# Reading an antibody interface on an RNA 2',3'-cyclic phosphodiesterase

The surface our antibody Fv covers combines helices, strand edges and loops, with exposed leucines among polar and acidic side chains. It belongs to the target, an RNA 2',3'-cyclic phosphodiesterase from Jeotgalibacillus. Every structure here is predicted, and every binding outcome is computed from those structures rather than measured.

Target sequence: MQLEALEMSNPHYFIAAELPADVKEKIEKQKKQWSEKFKFKQWTHMEDLHITLAFLGAADEKEIEQYQRYLKEKIPELPAADLVIERTDYFGREANPRIFWIGPKDELGLQTLYNLVQQIVAKAGGTTEKRPYRPHITLAKKWIGNETFQLPESIQAIDFTVSSVALYRIHPAESPKYEVVARFMMQQ

Starting design: VH: EVQLVESGGGLVQPGGSLRLSCAASGYISRYLGMNWVRQAPGKGLEWVGWIKRRNGKTTYAADFKRRFTFSLDTSKSTAYLQMNSLRAEDTAVYYCAKMGSESDNTIVAFDVWGQGTLVTVSS VL: DIQMTQSPSSLSASVGDRVTITCSASQDDYSPYNWYQQKPGKAPKVLIYFADKLQSGVPSRFSGSGSGTDFTLTISSLQPEDFATYYCQQLNALGATFGQGTKVEIK

Co-folded model of the target and the binder:
């Protein structure tokens, strides 16, 4: 019974826009300052910072090969997306949020990239997201402070270009926990 | 509330040049790009291209890439369309239109249009 | 290059009729599709964005649907003020393309 359940588990994957290393460092600097002030259970490791495009859940090697084939074909068709990160926000309750995040201003390139990735997921037989797209970079999860969380008004604006998409495998017991399985460069 | 006003249209001979202006008023910091769209008399809408206000990057529809140039003057909240080597088939009403956001989410559509300015290319 | 074809090119209908306009793309380009209304002598205005989302201030008799390469604008009960030309638009990071337009005449 337990052996069979353990043997049926597949790794979990997602597809994301990658952040340039210098952007991760800028975010890390601000995140460290906030981590001294805000009491969250988990803070995202600098190397795990990303903008999710699709959650794939558990997948086998054939499914991952199919995703890689479509991504390799289609991602190079899209131009790099120029983003500005300056918005702070949360998911969950304002006083004790489940997720504290920063996000880009509205941008057509990121929206187009998201739409393409969702179509790839549908073509590969996966489940697409039905909710409106809310692009974000998760900084922290689960407020555990005794006081009410006070959302910062903003982060100092960070301009950067998304030039690549990665397929990530999740290693839940590690930190950093996301392994790049494959990387796909956008049109330059 | 954003308003757009085009100007600079008129009569020009084939081979000539003309510069159109699109003056924006209101809260400009909310829109991401300025588009030019033309409409020949009795015909449909044709996208000419855009310029992103934030970084000045341009994209042109293929037919216009060599003859038309977009620019911005952010101090005047004005976008420009420089048209060179004009031909009779360039006769049209030229609109500017912004891509915008009504809320925290971007509307991926041309949500505010100017009234248009007529360009006539004839000898 | 992507080609956008609207159908029909024109139509006549009575007040109260259900009107359907279709738009087909030559290939799937991952675009959200938009719909615009243009009245004679006026600039276009957006009715529908992201294929099926109604712009603020647009009457609920307008609706959009579709995905992939085939998209539809529906006016559930045509009104006299709906006399206009309607355009579909593909819009993405690579640019925009309009359909050729559909003229709706009220009879």
């Amino acid at each position: 019974m337990q052996l069979e359940a353990l043997e049926m588990s597949n790794p979990h994957y997602f597809i994301a826009a990658e952040l340039p290393a210098d952007v991760k460092e800028k975010i890390e600097k601000q995140k460290k300052q906030w981590s001294e002030k805000f009491k969250f259970k988990q803070w995202t490791h600098m190397e795990d910072l990303h903008i999710t495009l699709a959650f794939l859940g558990a997948a086998d090697e054939k499914e991952i090969e199919q995703y890689q084939r479509y991504l390799k074909e289609k991602i190079p068709e899209l131009p790099a997306a120029d983003l500005v990160i300056e918005r702070t926000d949360y998911f969950g309750r304002e006083a004790n949020p489940r997720i504290f995040w920063i996000g880009p201003k509205d941008e057509l390139g990121l929206q187009t990239l998201y739409n393409l990735v969702q179509q790839i997921v549908a073509k590969a037989g996966g489940t697409t997201e039905k909710r409106p797209y809310r692009p974000h970079i998760t900084l922290a999860k689960k407020w555990i402070g005794n006081e009410t969380f006070q959302l910062p008004e903003s982060i100092q604006a960070i301009d950067f270009t998304v030039s690549s998409v990665a397929l990530y495998r999740i290693h839940p017991a590690e930190s950093p926990k996301y392994e790049v399985v494959a990387r796909f460069m956008m049109q330059q | 509330e954003v308003q757009l006003v085009e100007s600079g249209g008129g009569l020009v001979q084939p081979g000539g040049s003309l510069r159109l202006s699109c003056a924006a008023s209101g809260y400009i910091s909310r829109y991401l790009g300025m588009n030019w769209v033309r409409q020949a008399p009795g015909k449909g809408l044709e996208w000419v291209g855009w310029i992103k206000r934030r970084n000045g990057k341009t994209t042109y529809a293929a037919d216009f890439k060599r003859r038309f140039t977009f620019s911005l003057d952010t101090s005047k909240s004005t976008a420009y369309l420089q048209m060179n080597s004009l031909r009779a088939e360039d006769t049209a009403v030229y609109y500017c239109a912004k891509m915008g956001s009504e809320s925290d989410n971007t509307i991926v559509a041309f949500d505010v249009w100017g009234q248009g300015t007529l360009v006539t290319v004839s000898s | 290059d992507i080609q956008m074809t609207q159908s029909p090119s024109s139509l006549s209908a009575s007040v109260g009729d259900r009107v359907t306009i279709t738009c087909s793309a030559s290939q799937d380009d991952y675009s959200p599709y938009n719909w615009y209304q243009q009245k004679p002598g006026k600039a276009p205005k957006v009715l529908i964005y992201f294929a099926d989302k109604l712009q603020s201030g647009v009457p609920s008799r307008f609706s959009g649907s579709g995905s992939g390469t085939d998209f539809t604008l529906t006016i559930s009960s045509l009104q006299p003020e709906d006399f206009a030309t309607y355009y579909c638009q593909q819009l993405n990071a690579l640019g925009a393309t309009f359909g050729q337009g559909t003229k709706v005449e009220i009879k």

Numbering runs sequentially along each chain, without an antibody numbering scheme. VH and VL mark the binder's residues. Each variant is built on the running best and compared with it.

## CDR-L1 and the target's helices

Problem: VL Asp29 has no steady contact with the target. Does predicted binding get worse or better with VL D29K?

Solution: Better, most likely, and this becomes the running best. The lysine only grazes target Glu77, so the benefit may come from replacing a negative charge with a positive one near that acid.

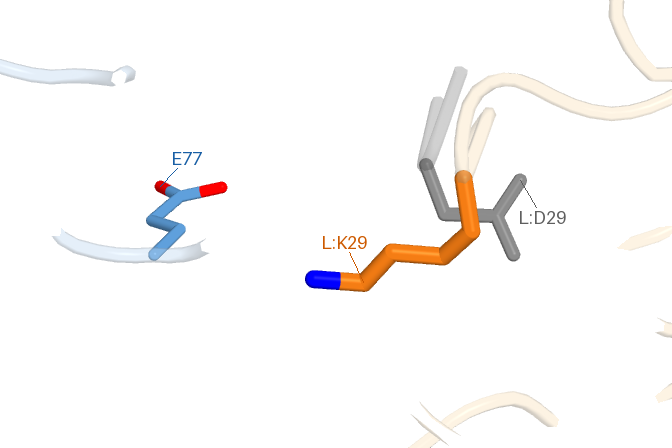
VL D29K beside target Glu77, with the old side chain gray, the new one orange and target residues blue. Each close-up shows one of several predicted models, with close polar atoms joined by dashes; some don't hold up in repeat predictions, and the text doesn't count them.

Problem: VL Tyr30 hydrogen-bonds to target Glu77, makes a backbone hydrogen bond with Asn115, and packs against Thr112, Asn115, Leu116 and Gln119. Does VL Y30Q gain or lose predicted affinity?

Solution: It loses a great deal, and we drop it. The complex cannot be placed with confidence, so there are no new contacts to read. Glutamine presumably cannot replace the ring's broad packing surface.

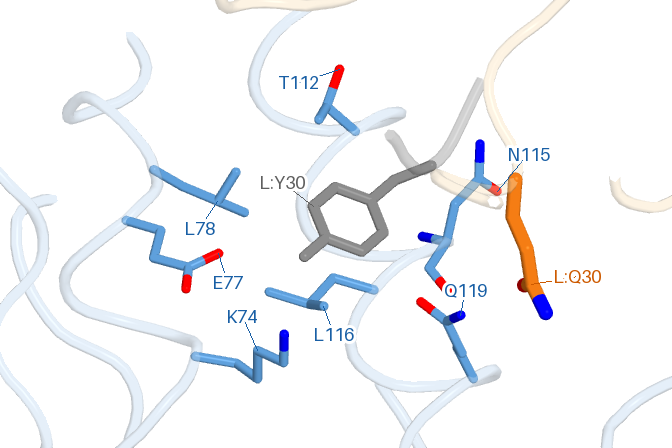
VL Y30Q with target residues including Glu77, Leu116 and Gln119.

Problem: Now pair VL Y30H, at that same tyrosine, with VH N55D, where the asparagine hydrogen-bonds to target Asp82. Is this variant predicted to be the better binder?

Solution: No, it is predicted worse. Histidine retains only packing with target Asn115 and Gln119, while VH Asp55 puts a negative charge beside Asp82. The VH Lys57 salt bridge to Asp82 and the VL Asp28 hydrogen bond to target Gln119 also disappear. Repulsion and reduced packing could both contribute.

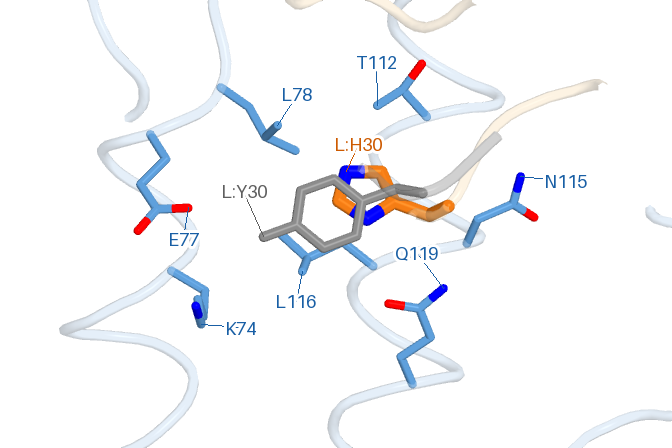
VL Y30H with target residues including Glu77, Asn115 and Gln119.

Problem: VL Y30N alone puts a short amide where tyrosine lies against the target's helices. In which direction does it push predicted binding?

Solution: Steeply downward, again without a trustworthy pose. Both amides suggest that hydrogen-bonding ability alone is insufficient here, and the running best keeps its tyrosine.

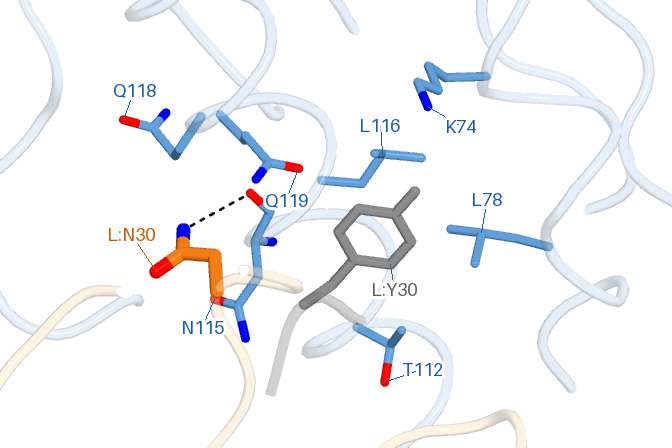
VL Y30N with target residues including Thr112, Asn115 and Leu116.

## The heavy chain and the target's loop and strands

Problem: VH Tyr31 rests on target Val84, and VH Met99 on target Leu108. Are VH Y31R and M99D together predicted to harm or help the complex?

Solution: Neither; they are roughly neutral and are not kept. The arginine packs against target Lys105 and hydrogen-bonds to the backbone of Asp106, while the aspartate makes no lasting contact. A gain may offset a loss, or neither may matter much.

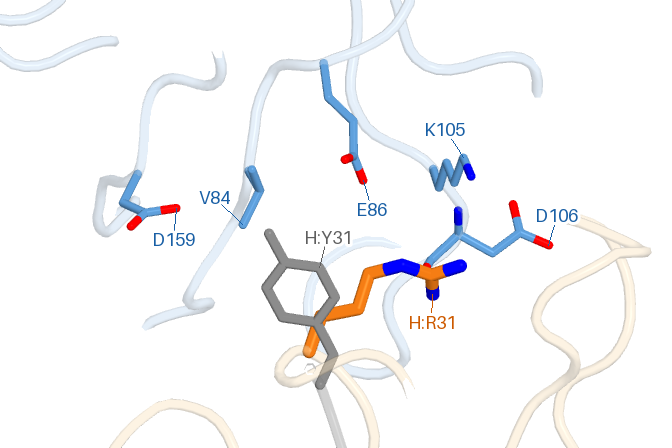
VH Y31R with target residues including Val84, Lys105 and Asp106.

Problem: VH Ser101 brushes target Asp106, and VH Val108 packs against target Leu108. Compare the VH S101D and V108L variant with the running best: which is expected to bind more tightly?

Solution: They look equivalent, so the running best stands. VH Asp101 makes no steady contact, while the new leucine reaches target Gln111 as well as Leu108. There seems to be room for a larger side chain, though this pair shows no net benefit.

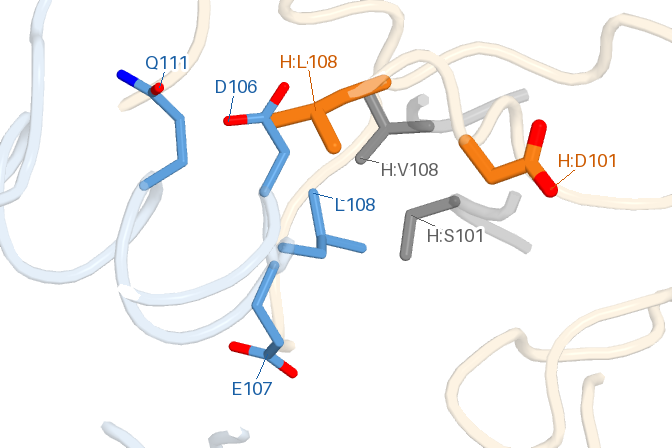
VH V108L and S101D with target Asp106, Glu107, Leu108 and Gln111.

Problem: VH Arg54 forms a salt bridge with target Asp159, hydrogen-bonds to the Asp82 backbone, and packs against Asp82 and Val84. VL Phe50 lies against target Gln111. Does predicted binding get worse or better with VH R54N plus VL F50Q?

Solution: Most likely neither, and we keep neither mutation. The new side chains only skim target Asp82 and Gln111, respectively. The contacts do not explain why so much can be shed at no apparent cost.

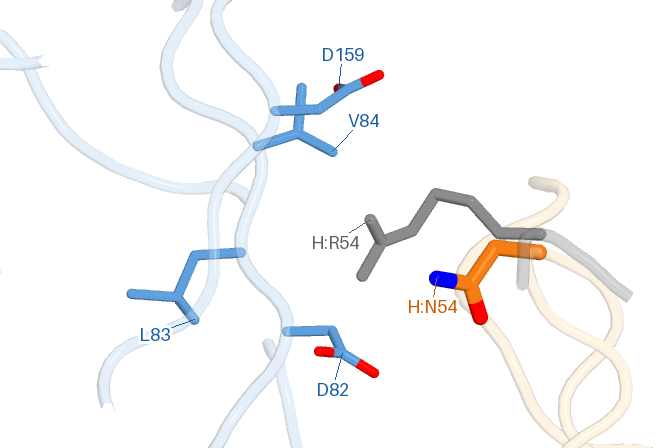
VH R54N with target Asp82, Leu83, Val84 and Asp159.

Problem: VH Asn105 has no steady target contact, and VH Val108 still sits on target Leu108. Does combining VH N105Q and V108F gain or lose predicted affinity?

Solution: It gains, and both mutations enter the running best. The glutamine makes no steady contact, but the phenylalanine spreads across target Asp106, Glu107, Leu108 and Gln111. VH Glu102 gains a backbone hydrogen bond with target Asp106, despite their like charges, and VH Arg54 stops packing on target Asp82. Wider coverage by the ring is a plausible cause, but neither mutation is tested alone.

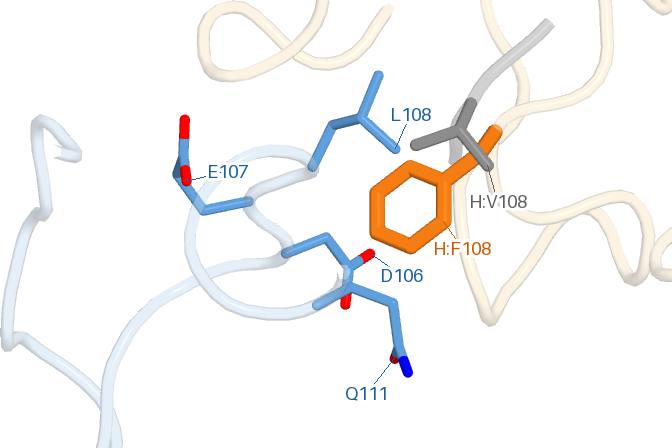
VH V108F with target Asp106, Glu107, Leu108 and Gln111.

## Across both chains

Problem: VH Tyr31 now packs against target Val84 and Lys105 and hydrogen-bonds to Glu86. VL Tyr30 still engages target Glu77, Asn115, Leu116 and Gln119. Is VH Y31I with VL Y30R predicted to be the better binder?

Solution: No, it is predicted worse and is set aside. Isoleucine makes no steady contact, and arginine holds target Asn115 and Gln119 but loses Glu77 and Leu116. Contacts around target Asp106 also rearrange. Losing either tyrosine could be responsible.

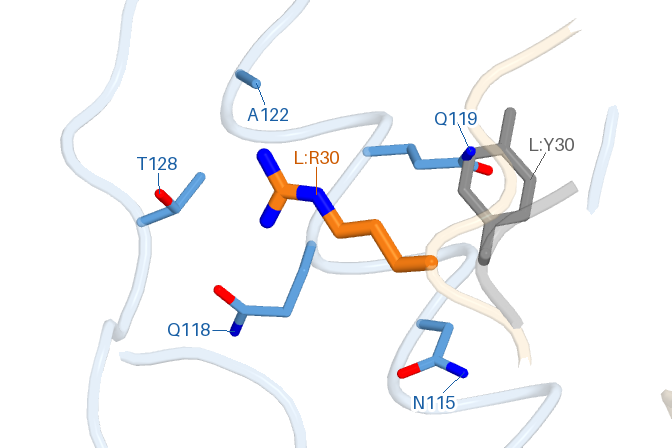
VL Y30R, with the old binder overlaid on the new pose, near target residues including Asn115, Gln118 and Gln119.

Problem: VH Arg54 retains its packing on target Val84 and its salt bridge to Asp159. In which direction does VH R54L push predicted binding?

Solution: Nowhere; it stays put, as does the running best. Leucine keeps the Val84 contact, and VH Lys52 switches its salt bridge from target Glu107 to Asp82. As with asparagine at this position, the bridge to Asp159 appears dispensable.

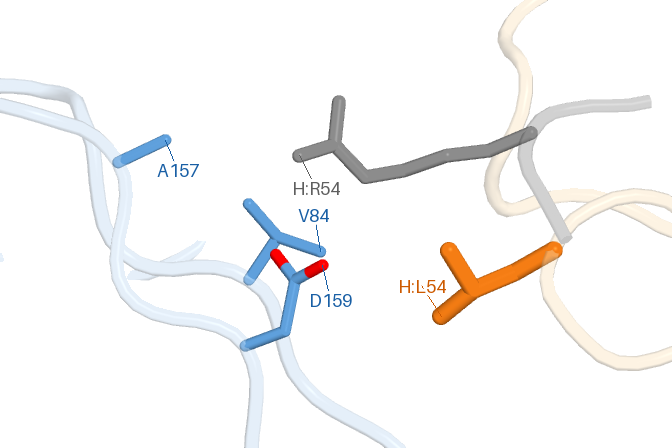
VH R54L with target Val84, Ala157 and Asp159.

Problem: VH Glu102 has its backbone hydrogen bond with target Asp106, and VL Tyr30 has its helix packing and its hydrogen bonds with target Glu77 and Asn115. Is VH E102L plus VL Y30F predicted to be harmful or helpful?

Solution: Roughly neutral, so it is not carried forward. Leucine leaves no steady contact, removing both a hydrogen bond and a like-charge pairing. Phenylalanine settles against target Leu78, Thr112 and Leu116. The ring may matter more than the hydroxyl, although the VH mutation could mask a cost.

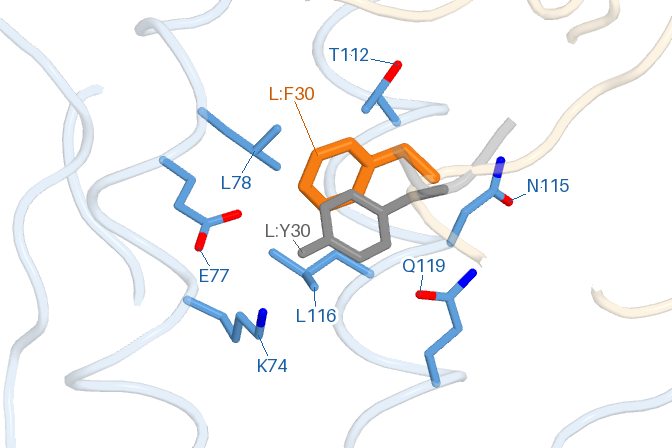
VL Y30F with target residues including Leu78, Thr112 and Leu116.

Problem: VH Tyr31 contacts target Val84, Glu86 and Lys105, and VL Leu91 packs on target Leu108. Which is expected to bind more tightly, the VH Y31F and VL L91I variant or the running best?

Solution: The running best. Isoleucine still touches target Leu108, but phenylalanine has no steady contact. VH position 31 may need a polar tip, which tyrosine and arginine both offer, though the branched isoleucine could also fit less well.

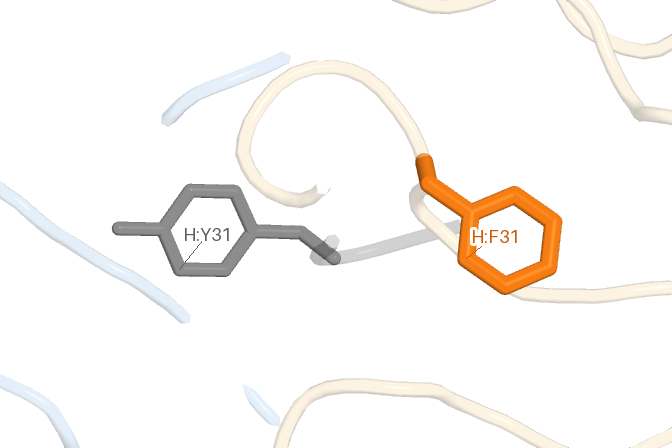
VH Y31F, with the old binder overlaid on the new pose and no target residue near enough to draw.

## The light chain along the helix face

Problem: VL Asp28 hydrogen-bonds to target Gln119. Does predicted binding get worse or better with VL D28N?

Solution: Most likely neither, and the aspartate stays. Asparagine barely reaches Gln119, while VH Glu102 picks up a salt bridge with target Arg134. The original hydrogen bond may be worth little, or the new bridge may compensate.

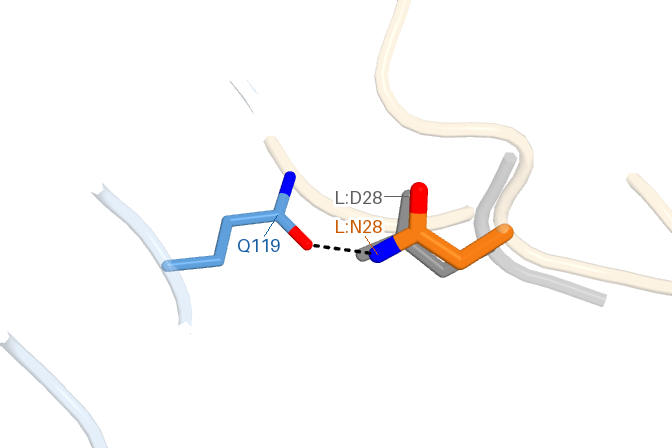
VL D28N beside target Gln119.

Problem: VL Pro32 lightly touches target Asn115, and VL Lys53 has no steady target contact. Does VL P32N with K53R gain or lose predicted affinity?

Solution: It gains greatly and becomes the running best. Asparagine hydrogen-bonds to target Asn115, which proline's side chain cannot do, and arginine packs against target Pro132. Both plausibly extend the interface, but their contributions cannot be separated.

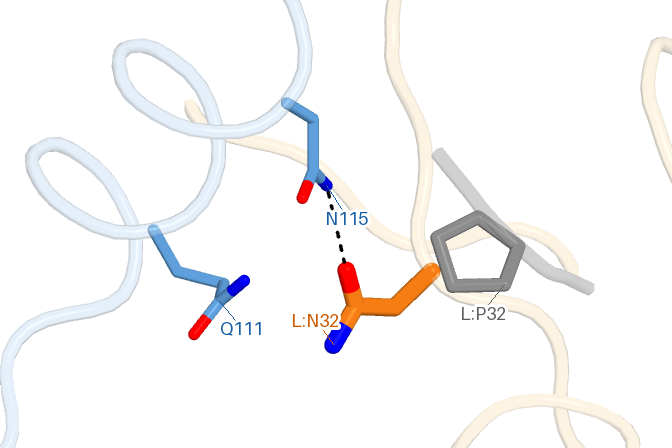
VL P32N with target Gln111 and Asn115.

## What this target wants

The best design overall carries VH N105Q and V108F with VL D29K, P32N and K53R. It is predicted to bind far better than the start, with a confidently modelled interface.

Final design: VH: EVQLVESGGGLVQPGGSLRLSCAASGYISRYLGMNWVRQAPGKGLEWVGWIKRRNGKTTYAADFKRRFTFSLDTSKSTAYLQMNSLRAEDTAVYYCAKMGSESDQTIFAFDVWGQGTLVTVSS VL: DIQMTQSPSSLSASVGDRVTITCSASQDKYSNYNWYQQKPGKAPKVLIYFADRLQSGVPSRFSGSGSGTDFTLTISSLQPEDFATYYCQQLNALGATFGQGTKVEIK

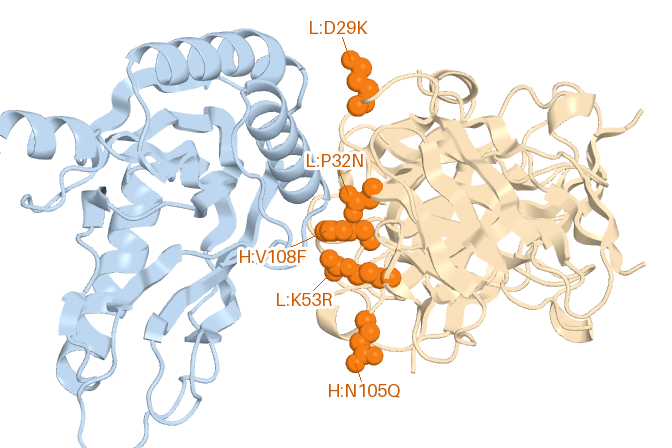
The final complex, with the target pale blue, the binder pale orange and side chains that differ from the start as orange spheres.

The predictions favor a large aromatic ring at VL 30, against target Leu116 and its neighbors. Beside it, they favor lysine at VL 29, which forms a salt bridge with target Glu77 in the final model. Asparagine at VL 32 and arginine at VL 53, reaching target Asn115 and Pro132, are favored as a pair.

Target Leu108 is covered by hydrophobic side chains: VH Trp50, VL Leu91 and VH Phe108, the last favored together with VH Gln105. VH Lys52 and Lys57 complement target Glu107 and Asp82, while VH 54 tolerates quite different side chains.

Above all, the predictions argue against small amides at VL 30. More tentatively, since these come from paired mutations, they discourage histidine or arginine there, a purely hydrophobic side chain at VH 31, and an acid at VH 55 facing target Asp82.